# Replacements in a minibinder against a Phytophthora ankyrin repeat domain

The target is an ankyrin repeat-containing domain from Phytophthora cactorum.

Target sequence: MYMCYLASPAAFDALDAAAVNGHLDVGRYIVPHVKDKKYVHGTKAAGILAHAISAGHMGIVEYLFGQDSSWWDLAEAFIAAVAVEQHTLADRIFEAYRREDKEAFLVEVAGHEGNLQAVKYLYYNGQNNSELISDAFVSAANYSHIATMEFLYDTKRVSRGTFDEAMMDVATWRRP

Starting binder sequence: SLEEHAKEFLKILEDIVEKNPIPAAKRQLSKFERFLEKAKKSKDIEKIRAELNGHRYSIKVLKKSLQ

Co-folded model of the target and the binder:
Amino acid sequence: MYMCYLASPAAFDALDAAAVNGHLDVGRYIVPHVKDKKYVHGTKAAGILAHAISAGHMGIVEYLFGQDSSWWDLAEAFIAAVAVEQHTLADRIFEAYRREDKEAFLVEVAGHEGNLQAVKYLYYNGQNNSELISDAFVSAANYSHIATMEFLYDTKRVSRGTFDEAMMDVATWRRP
Amino acid sequence: SLEEHAKEFLKILEDIVEKNPIPAAKRQLSKFERFLEKAKKSKDIEKIRAELNGHRYSIKVLKKSLQ
């Protein structure tokens, strides 16, 4: 394929439209023709799986998720899955993340917009030790996700030292 | 300034991905690039400042994980 196929941004815009509108056949055509999978990470494309999930088009969701999971922002996809109450899918996304990364998923989720329901889902499903909750609190604090900070603090599992450090870190950054 | 911090963070992420092209690093660069595009269109400076701080923290965590 020629250099004109480095129009991967345009291909990913089309893939996003297919995902949002449920056009699995278009998605099946576009994905094999993406020349450099590296560009997925440098574009809006990382959010396409989450968009498909939010739109409820499970056929293309399964196709996209079946690709290299490293293409997608899995925290964003997880948040979408919890929001539409697709808990089996949410659990599969969680497991895909754990295979790729040794970091705690709750901490990653706590840094995303609209994370509260997903944070609660993880908390009530066993992602709730004090170290994990404290780290998630720091992430939420640094992103100013106030409702999530409040939920995590109210669990009584945020260590005092972590709380103090997070508050100081946020305060010193906000100065001009 | 916010713009100076944004340019610095972008360069740091680009260098990280160049040296360590793992999925986590590429995702963080993608997230930051998407944030920058949103920031260009936003008039809410305080929200942009808060999000930029979040990315500062995420970059710190990424760097620590690569040691």

All the structures and binding effects described here come from computation, with no measurement behind them.

## K47->R

K47, on the binder's third helix, only grazes target E113. With arginine here, computed binding goes up, and this design becomes the incumbent, the one on which further replacements are made.

R47 forms a salt bridge with E113 and a hydrogen bond to the backbone of target Y143. Its broad guanidinium group probably helps by serving both partners at once. The gain comes even though binder K26 loses its packing against target H41, and binder K38 its own bridge to E113.

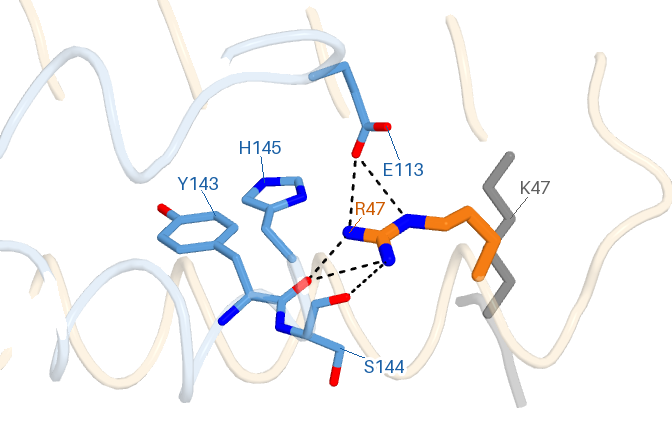
K47->R, with the old side chain in gray, the new one in orange, and target E113, Y143, S144 and H145 in blue. Only one of the repeated predictions is pictured each time, with dashes for its possible hydrogen bonds; the description keeps to bonds found in a majority of the models.

## Y57->F

Binder Y57, also on helix 3, lies against target V138, S139 and N142. Phenylalanine removes only its hydroxyl. The design scores far below the incumbent.

F57 keeps the same packing partners, while binder R34 loses a contact with target A46. The hydroxyl may suit this partly polar surface, but the contacts do not explain so large a drop.

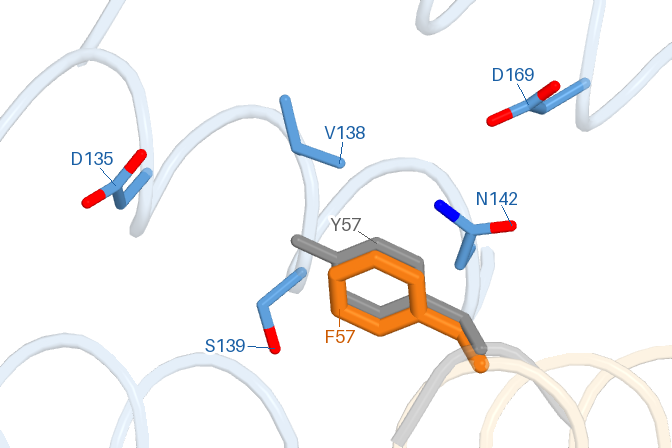
Y57->F beside target V138, S139 and N142.

## R27->N

On helix 2, binder R27 makes a salt bridge with target D101. The asparagine design is predicted to bind much more weakly, so arginine stays.

The binder can no longer be placed reliably on the target, leaving no new contacts to read. A short, neutral amide presumably lacks the reach and charge to engage this acidic patch.

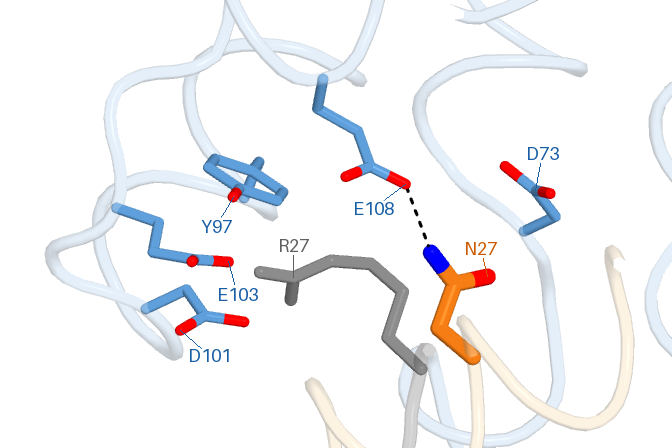
R27->N near target Y97, D101, E103 and E108.

## A24->N

Binder A24, near the start of helix 2, brushes target D101 and E103. With asparagine, the design scores above the incumbent and takes its place, carrying both N24 and R47.

N24 rests against D101. Its neighbours adjust too: binder P23 meets target S70, and binder R27 gains packing with target L74 and a hydrogen bond to the backbone of target S69. The larger polar side chain may help seat this end of the helix.

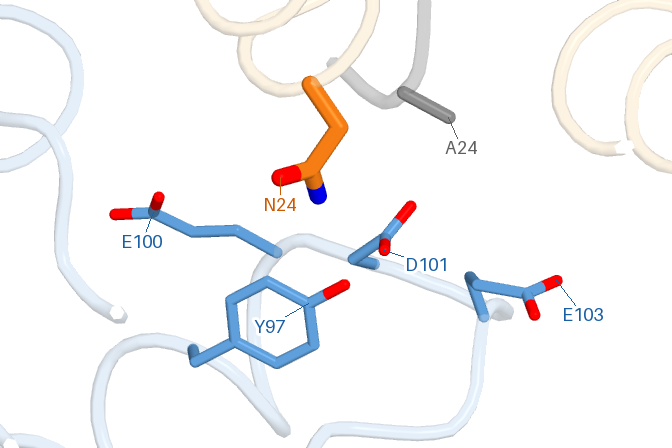
A24->N with target Y97, E100, D101 and E103.

## K26->E

In the incumbent, K26 on helix 2 leans on target H41. Glutamate reverses its charge, and computed binding goes down sharply.

E26 hardly reaches H41, and the nearby contacts of binder P23, N24 and R27 with target S70, D101 and S69 disappear. An added negative charge plausibly sits badly on a helix that faces so many target carboxylates. Lysine is retained.

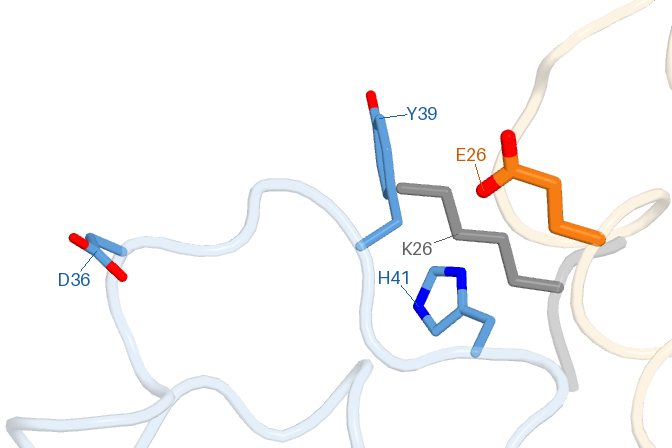
K26->E near target D36, Y39 and H41.

## H5->Y

Binder H5 reaches from helix 1 to the indole of target W173. Tyrosine leaves computed binding essentially unchanged, and the incumbent keeps histidine.

Y5 packs against the same tryptophan, suggesting that either ring can serve. Elsewhere contacts are traded. Among them, binder F9 loses W173, binder N24 shifts from target D101 to E103, and binder R27 picks up target Y97.

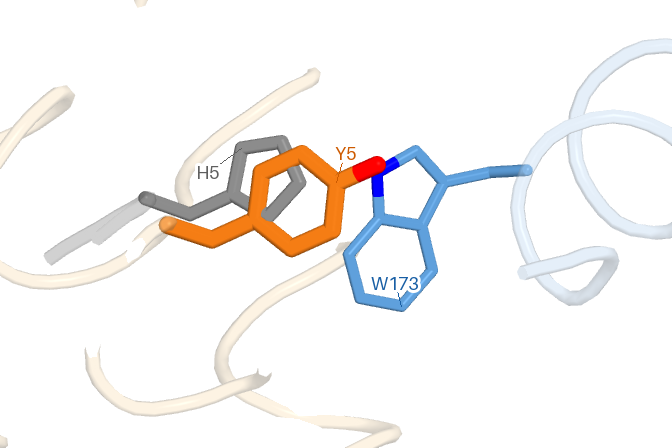
H5->Y next to target W173.

## E51->S

Binder E51, on helix 3, holds its negative charge close to that of target E113. Serine takes that charge away. The result is expected to be a far weaker binder and is set aside.

No dependable arrangement of the complex emerges. Relief of repulsion would suggest the opposite result, so the interface contacts offer no explanation. The glutamate may instead support the binder's own helix.

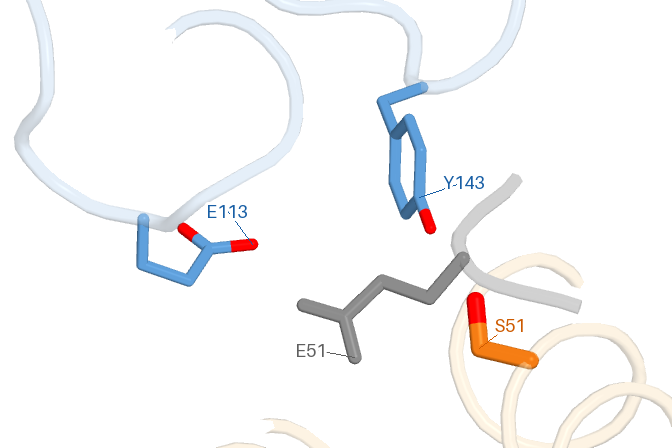
E51->S laid onto the earlier design's pose, with target E113 and Y143.

## R27->S

Binder R27 now bridges to target E100, lies against L74, and donates hydrogen bonds to the target backbone at S69 and W72. Serine puts the design far below the incumbent.

Its position on the target is uncertain. As with asparagine, the likely trouble is that a small neutral residue cannot span the backbone carbonyls and acidic side chains that arginine reaches.

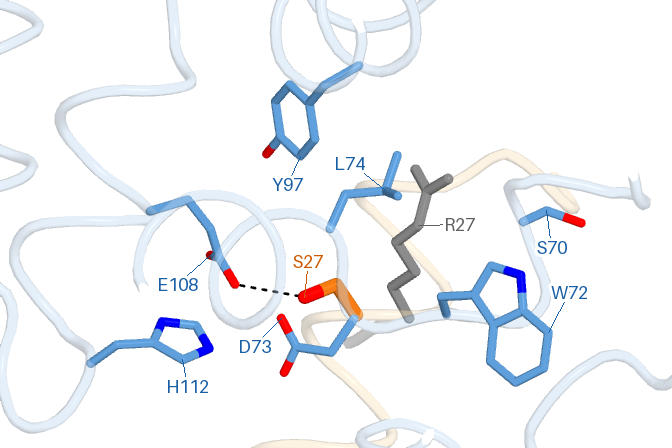
R27->S among target S70, W72, D73, L74 and Y97.

## R47->N

Binder R47 pairs with target E113 and hydrogen-bonds to the target backbone at Y143 and S144. Computed binding goes down with asparagine, and the incumbent stands.

N47 makes no lasting contact with the target. Taken with the earlier lysine, this suggests that the position benefits from both length and a charged group able to donate hydrogen bonds over a broad front.

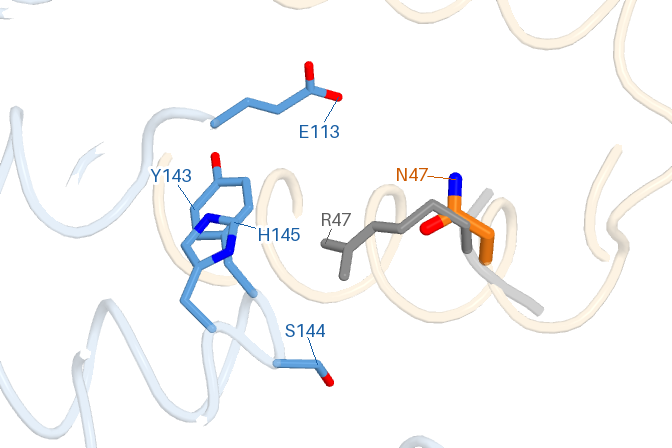
R47->N with target E113, Y143, S144 and H145.

## N24->Q, R27->M, E33->S and R56->K

On helix 2, binder N24 touches target D101, R27 engages target S69, W72, L74 and E100, and E33 rests on target T43. On helix 3, R56 lies against target W173. Changed together, they give a design predicted to bind far more weakly, and none is kept.

The model finds no convincing bound arrangement. Methionine retains much of arginine's length without its charge, which makes position 27 a suspect, but the four effects cannot be separated.

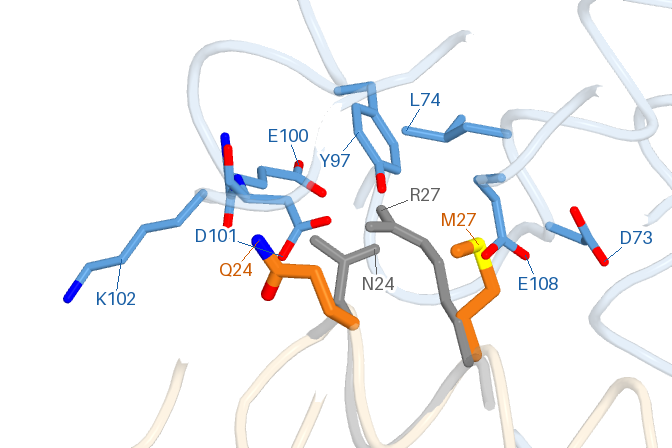
R27->M and N24->Q laid onto the earlier design's pose, near target L74, Y97, E100 and D101.

## S30->T, R47->A, S58->A and S65->G

Binder S30 hydrogen-bonds to the backbone of target G42, and binder S58 to target Y143. R47 holds target E113 and the Y143 and S144 backbone, while binder S65 skims target K102 and E103. This combination scores far below the incumbent.

The binding geometry is unresolved. Both alanines remove hydrogen-bonding groups, and glycine and threonine tend to be less favorable in helices than serine. Any of these could contribute.

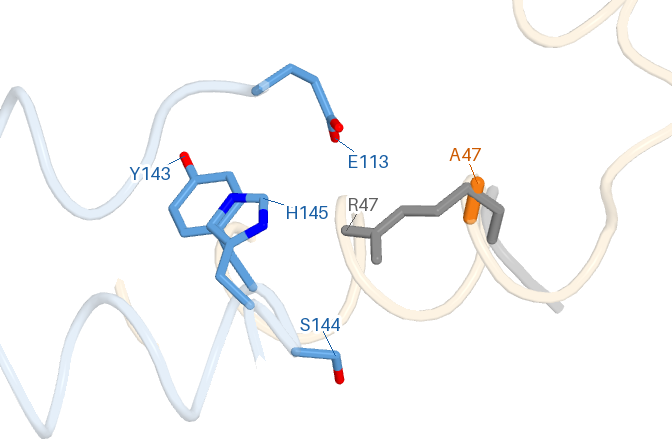
R47->A laid onto the earlier design's pose, beside target E113, Y143 and S144.

## E33->V

Binder E33 sits on helix 2 against target T43. With valine as the only replacement, computed binding falls steeply, so glutamate remains.

The complex is too uncertain to show what V33 touches, and the modest contact with T43 hardly accounts for the loss. A beta-branched residue may destabilize the helix, or the glutamate may help balance the binder's own basic residues.

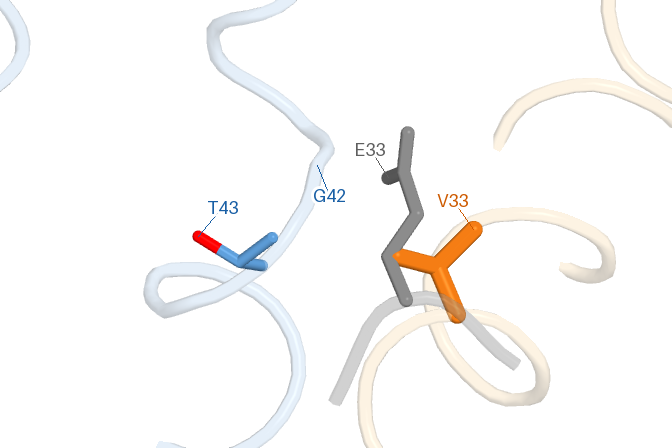
E33->V laid onto the earlier design's pose, with target G42 and T43.

## Q28->S, K31->Y, R34->Y and N53->Q

Binder Q28 and K31 both engage target E108, with K31 also lying on target H112. Binder R34 contacts target T43 and bridges to E76. Binder N53 hydrogen-bonds to the side chain and backbone of target N142 and touches W173. The design with all four replaced is expected to be a much weaker binder and is dropped.

It has no well-defined place on the target. Losing two positive charges opposite glutamates is a plausible cause, as is lengthening the amide at 53, though no single replacement can be blamed.

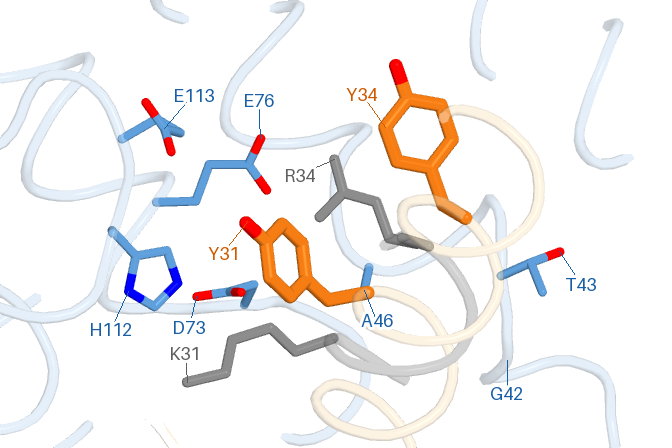
R34->Y and K31->Y laid onto the earlier design's pose, near target T43, D73, E76 and H112.

## H5->Y, K31->R, R56->K and K60->R

Binder H5 and R56 both lie against target W173. K31 bridges to target E108 and rests on H112, while binder K60 only just reaches target D169. This design is predicted to bind more tightly, and all four replacements pass into the new incumbent.

Y5 and K56 remain against W173. R31 keeps the lysine's contacts and adds hydrogen bonds to target H112, Y143 and the G111 backbone, and R60 forms a salt bridge with D169. Binder R27 gains a bridge to E108, although contacts made by P23, N24 and R27 are also lost. The new arginines are an appealing explanation, since H5->Y alone makes little difference, but neither is tested in isolation.

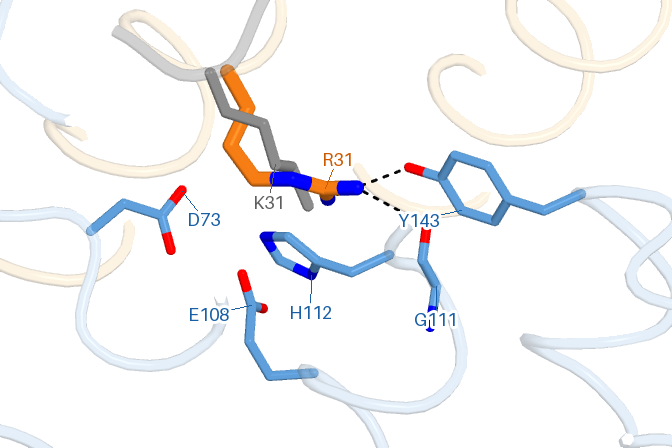
K31->R among target E108, G111, H112 and Y143.

## K26->Q, R27->F, E51->Y and N53->T

Binder K26 and R27 both contact target H41, and R27 bridges to target D101 and E108. Binder E51 lightly touches target Y143 and H145, while N53 engages target N142 and W173. Computed binding drops far below that of the incumbent.

No trustworthy interface is predicted. Phenylalanine cannot make the salt bridges of R27, which fits the earlier losses at that position, but the other three replacements may share the responsibility.

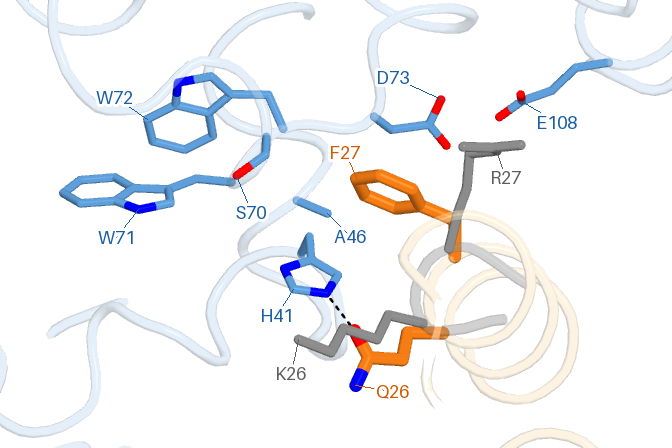
R27->F and K26->Q near target H41, W72, D73 and E108.

## E51->S in the current incumbent

Serine is tried again at binder position 51, where the glutamate now makes only glancing contact with target Y143 and H145. The design scores below the incumbent and is not carried forward.

S51 does hydrogen-bond to target E113. However, binder Y5 and L52 come away from target W173, and binder Q28 loses its bond to target E108. The local gain seems to be outweighed by a poorer fit elsewhere.

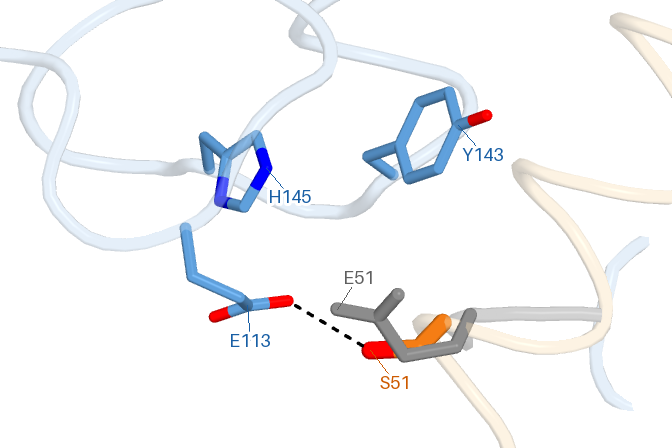
E51->S with target E113, Y143 and H145.

## E8->Y, P23->H, Q28->R and Y57->W

Binder E8, on helix 1, has no regular target partner, and P23 grazes target H41, E100 and D101. Q28 hydrogen-bonds to target E108, and Y57 covers target V138, S139 and N142. With these four replacements, the design is predicted to bind much more weakly, leaving the incumbent in place.

Its contacts cannot be assigned with confidence. Tryptophan may be too bulky at 57, or losing proline may alter the start of helix 2, but these remain guesses.

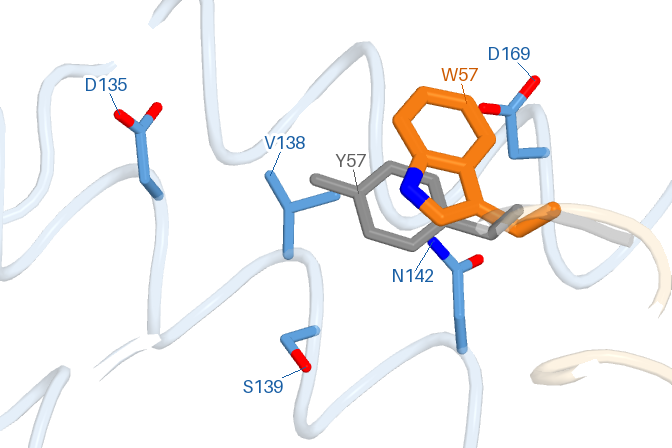
Y57->W beside target V138, S139, N142 and D169.

## E8->W, E51->W, Y57->T and S65->Y

Of these binder residues, only Y57 is firmly in contact, against target V138, S139 and N142. E8 has no consistent partner, E51 skims target Y143 and H145, and S65 brushes target E103. The design scores far below the incumbent.

The prediction does not settle on a binding mode. Threonine gives up the ring at 57, and large aromatics at the margins apparently do not compensate. They may do harm of their own.

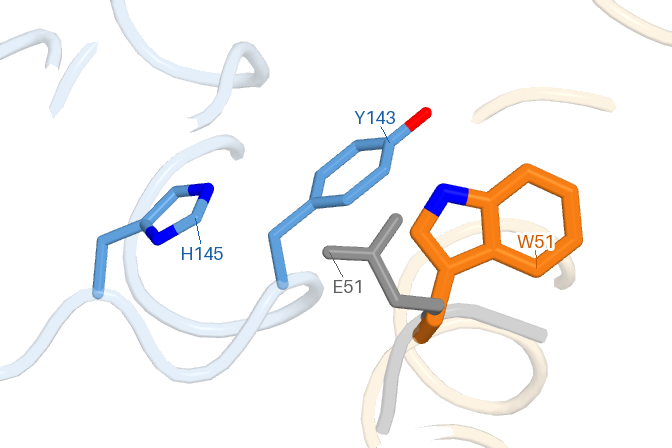
E51->W laid onto the earlier design's pose, with target Y143 and H145.

## The resulting binder and what the target asks of it

The best design combines K47->R and A24->N with H5->Y, K31->R, R56->K and K60->R. It scores far above the starting binder, and its interface is predicted with confidence.

Final binder sequence: SLEEYAKEFLKILEDIVEKNPIPNAKRQLSRFERFLEKAKKSKDIERIRAELNGHKYSIRVLKKSLQ

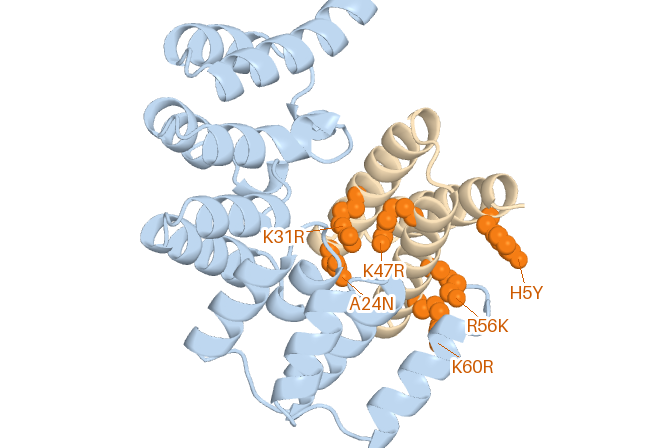
The whole final complex, with the target in pale blue, the binder in pale orange, and side chains that differ from the start as orange spheres.

Along binder helix 2, the predictions favor long, positively charged side chains facing the target's acids. R27 pairs with target D101 and E108, R31 with E108, and R34 with target D73 and E76. The evidence is clearest at 27, where asparagine and serine each cause a large computed loss. Nearby, asparagine is preferred to alanine at 24, and lysine to glutamate at 26.

On helix 3, they favor arginine at 47, reaching the backbone of target Y143, and tyrosine at 57, over target V138, S139 and N142. Binder N53, G54 and S58 supply hydrogen bonds to target N142 and Y143, and R60 pairs with target D169. Target W173 is surrounded by the rings of binder Y5 and F9, together with R49, L52, N53 and K56. Most of these supporting roles are read from the modelled structure and have not been tested singly.

The predictions argue against removing positive charge at 27 or 47, reversing it at 26, or taking even the hydroxyl from Y57. They also favor keeping binder E33 and E51, although their sparse target contacts do not show why. Overall, they reward modest replacements that preserve charge and extend polar contacts.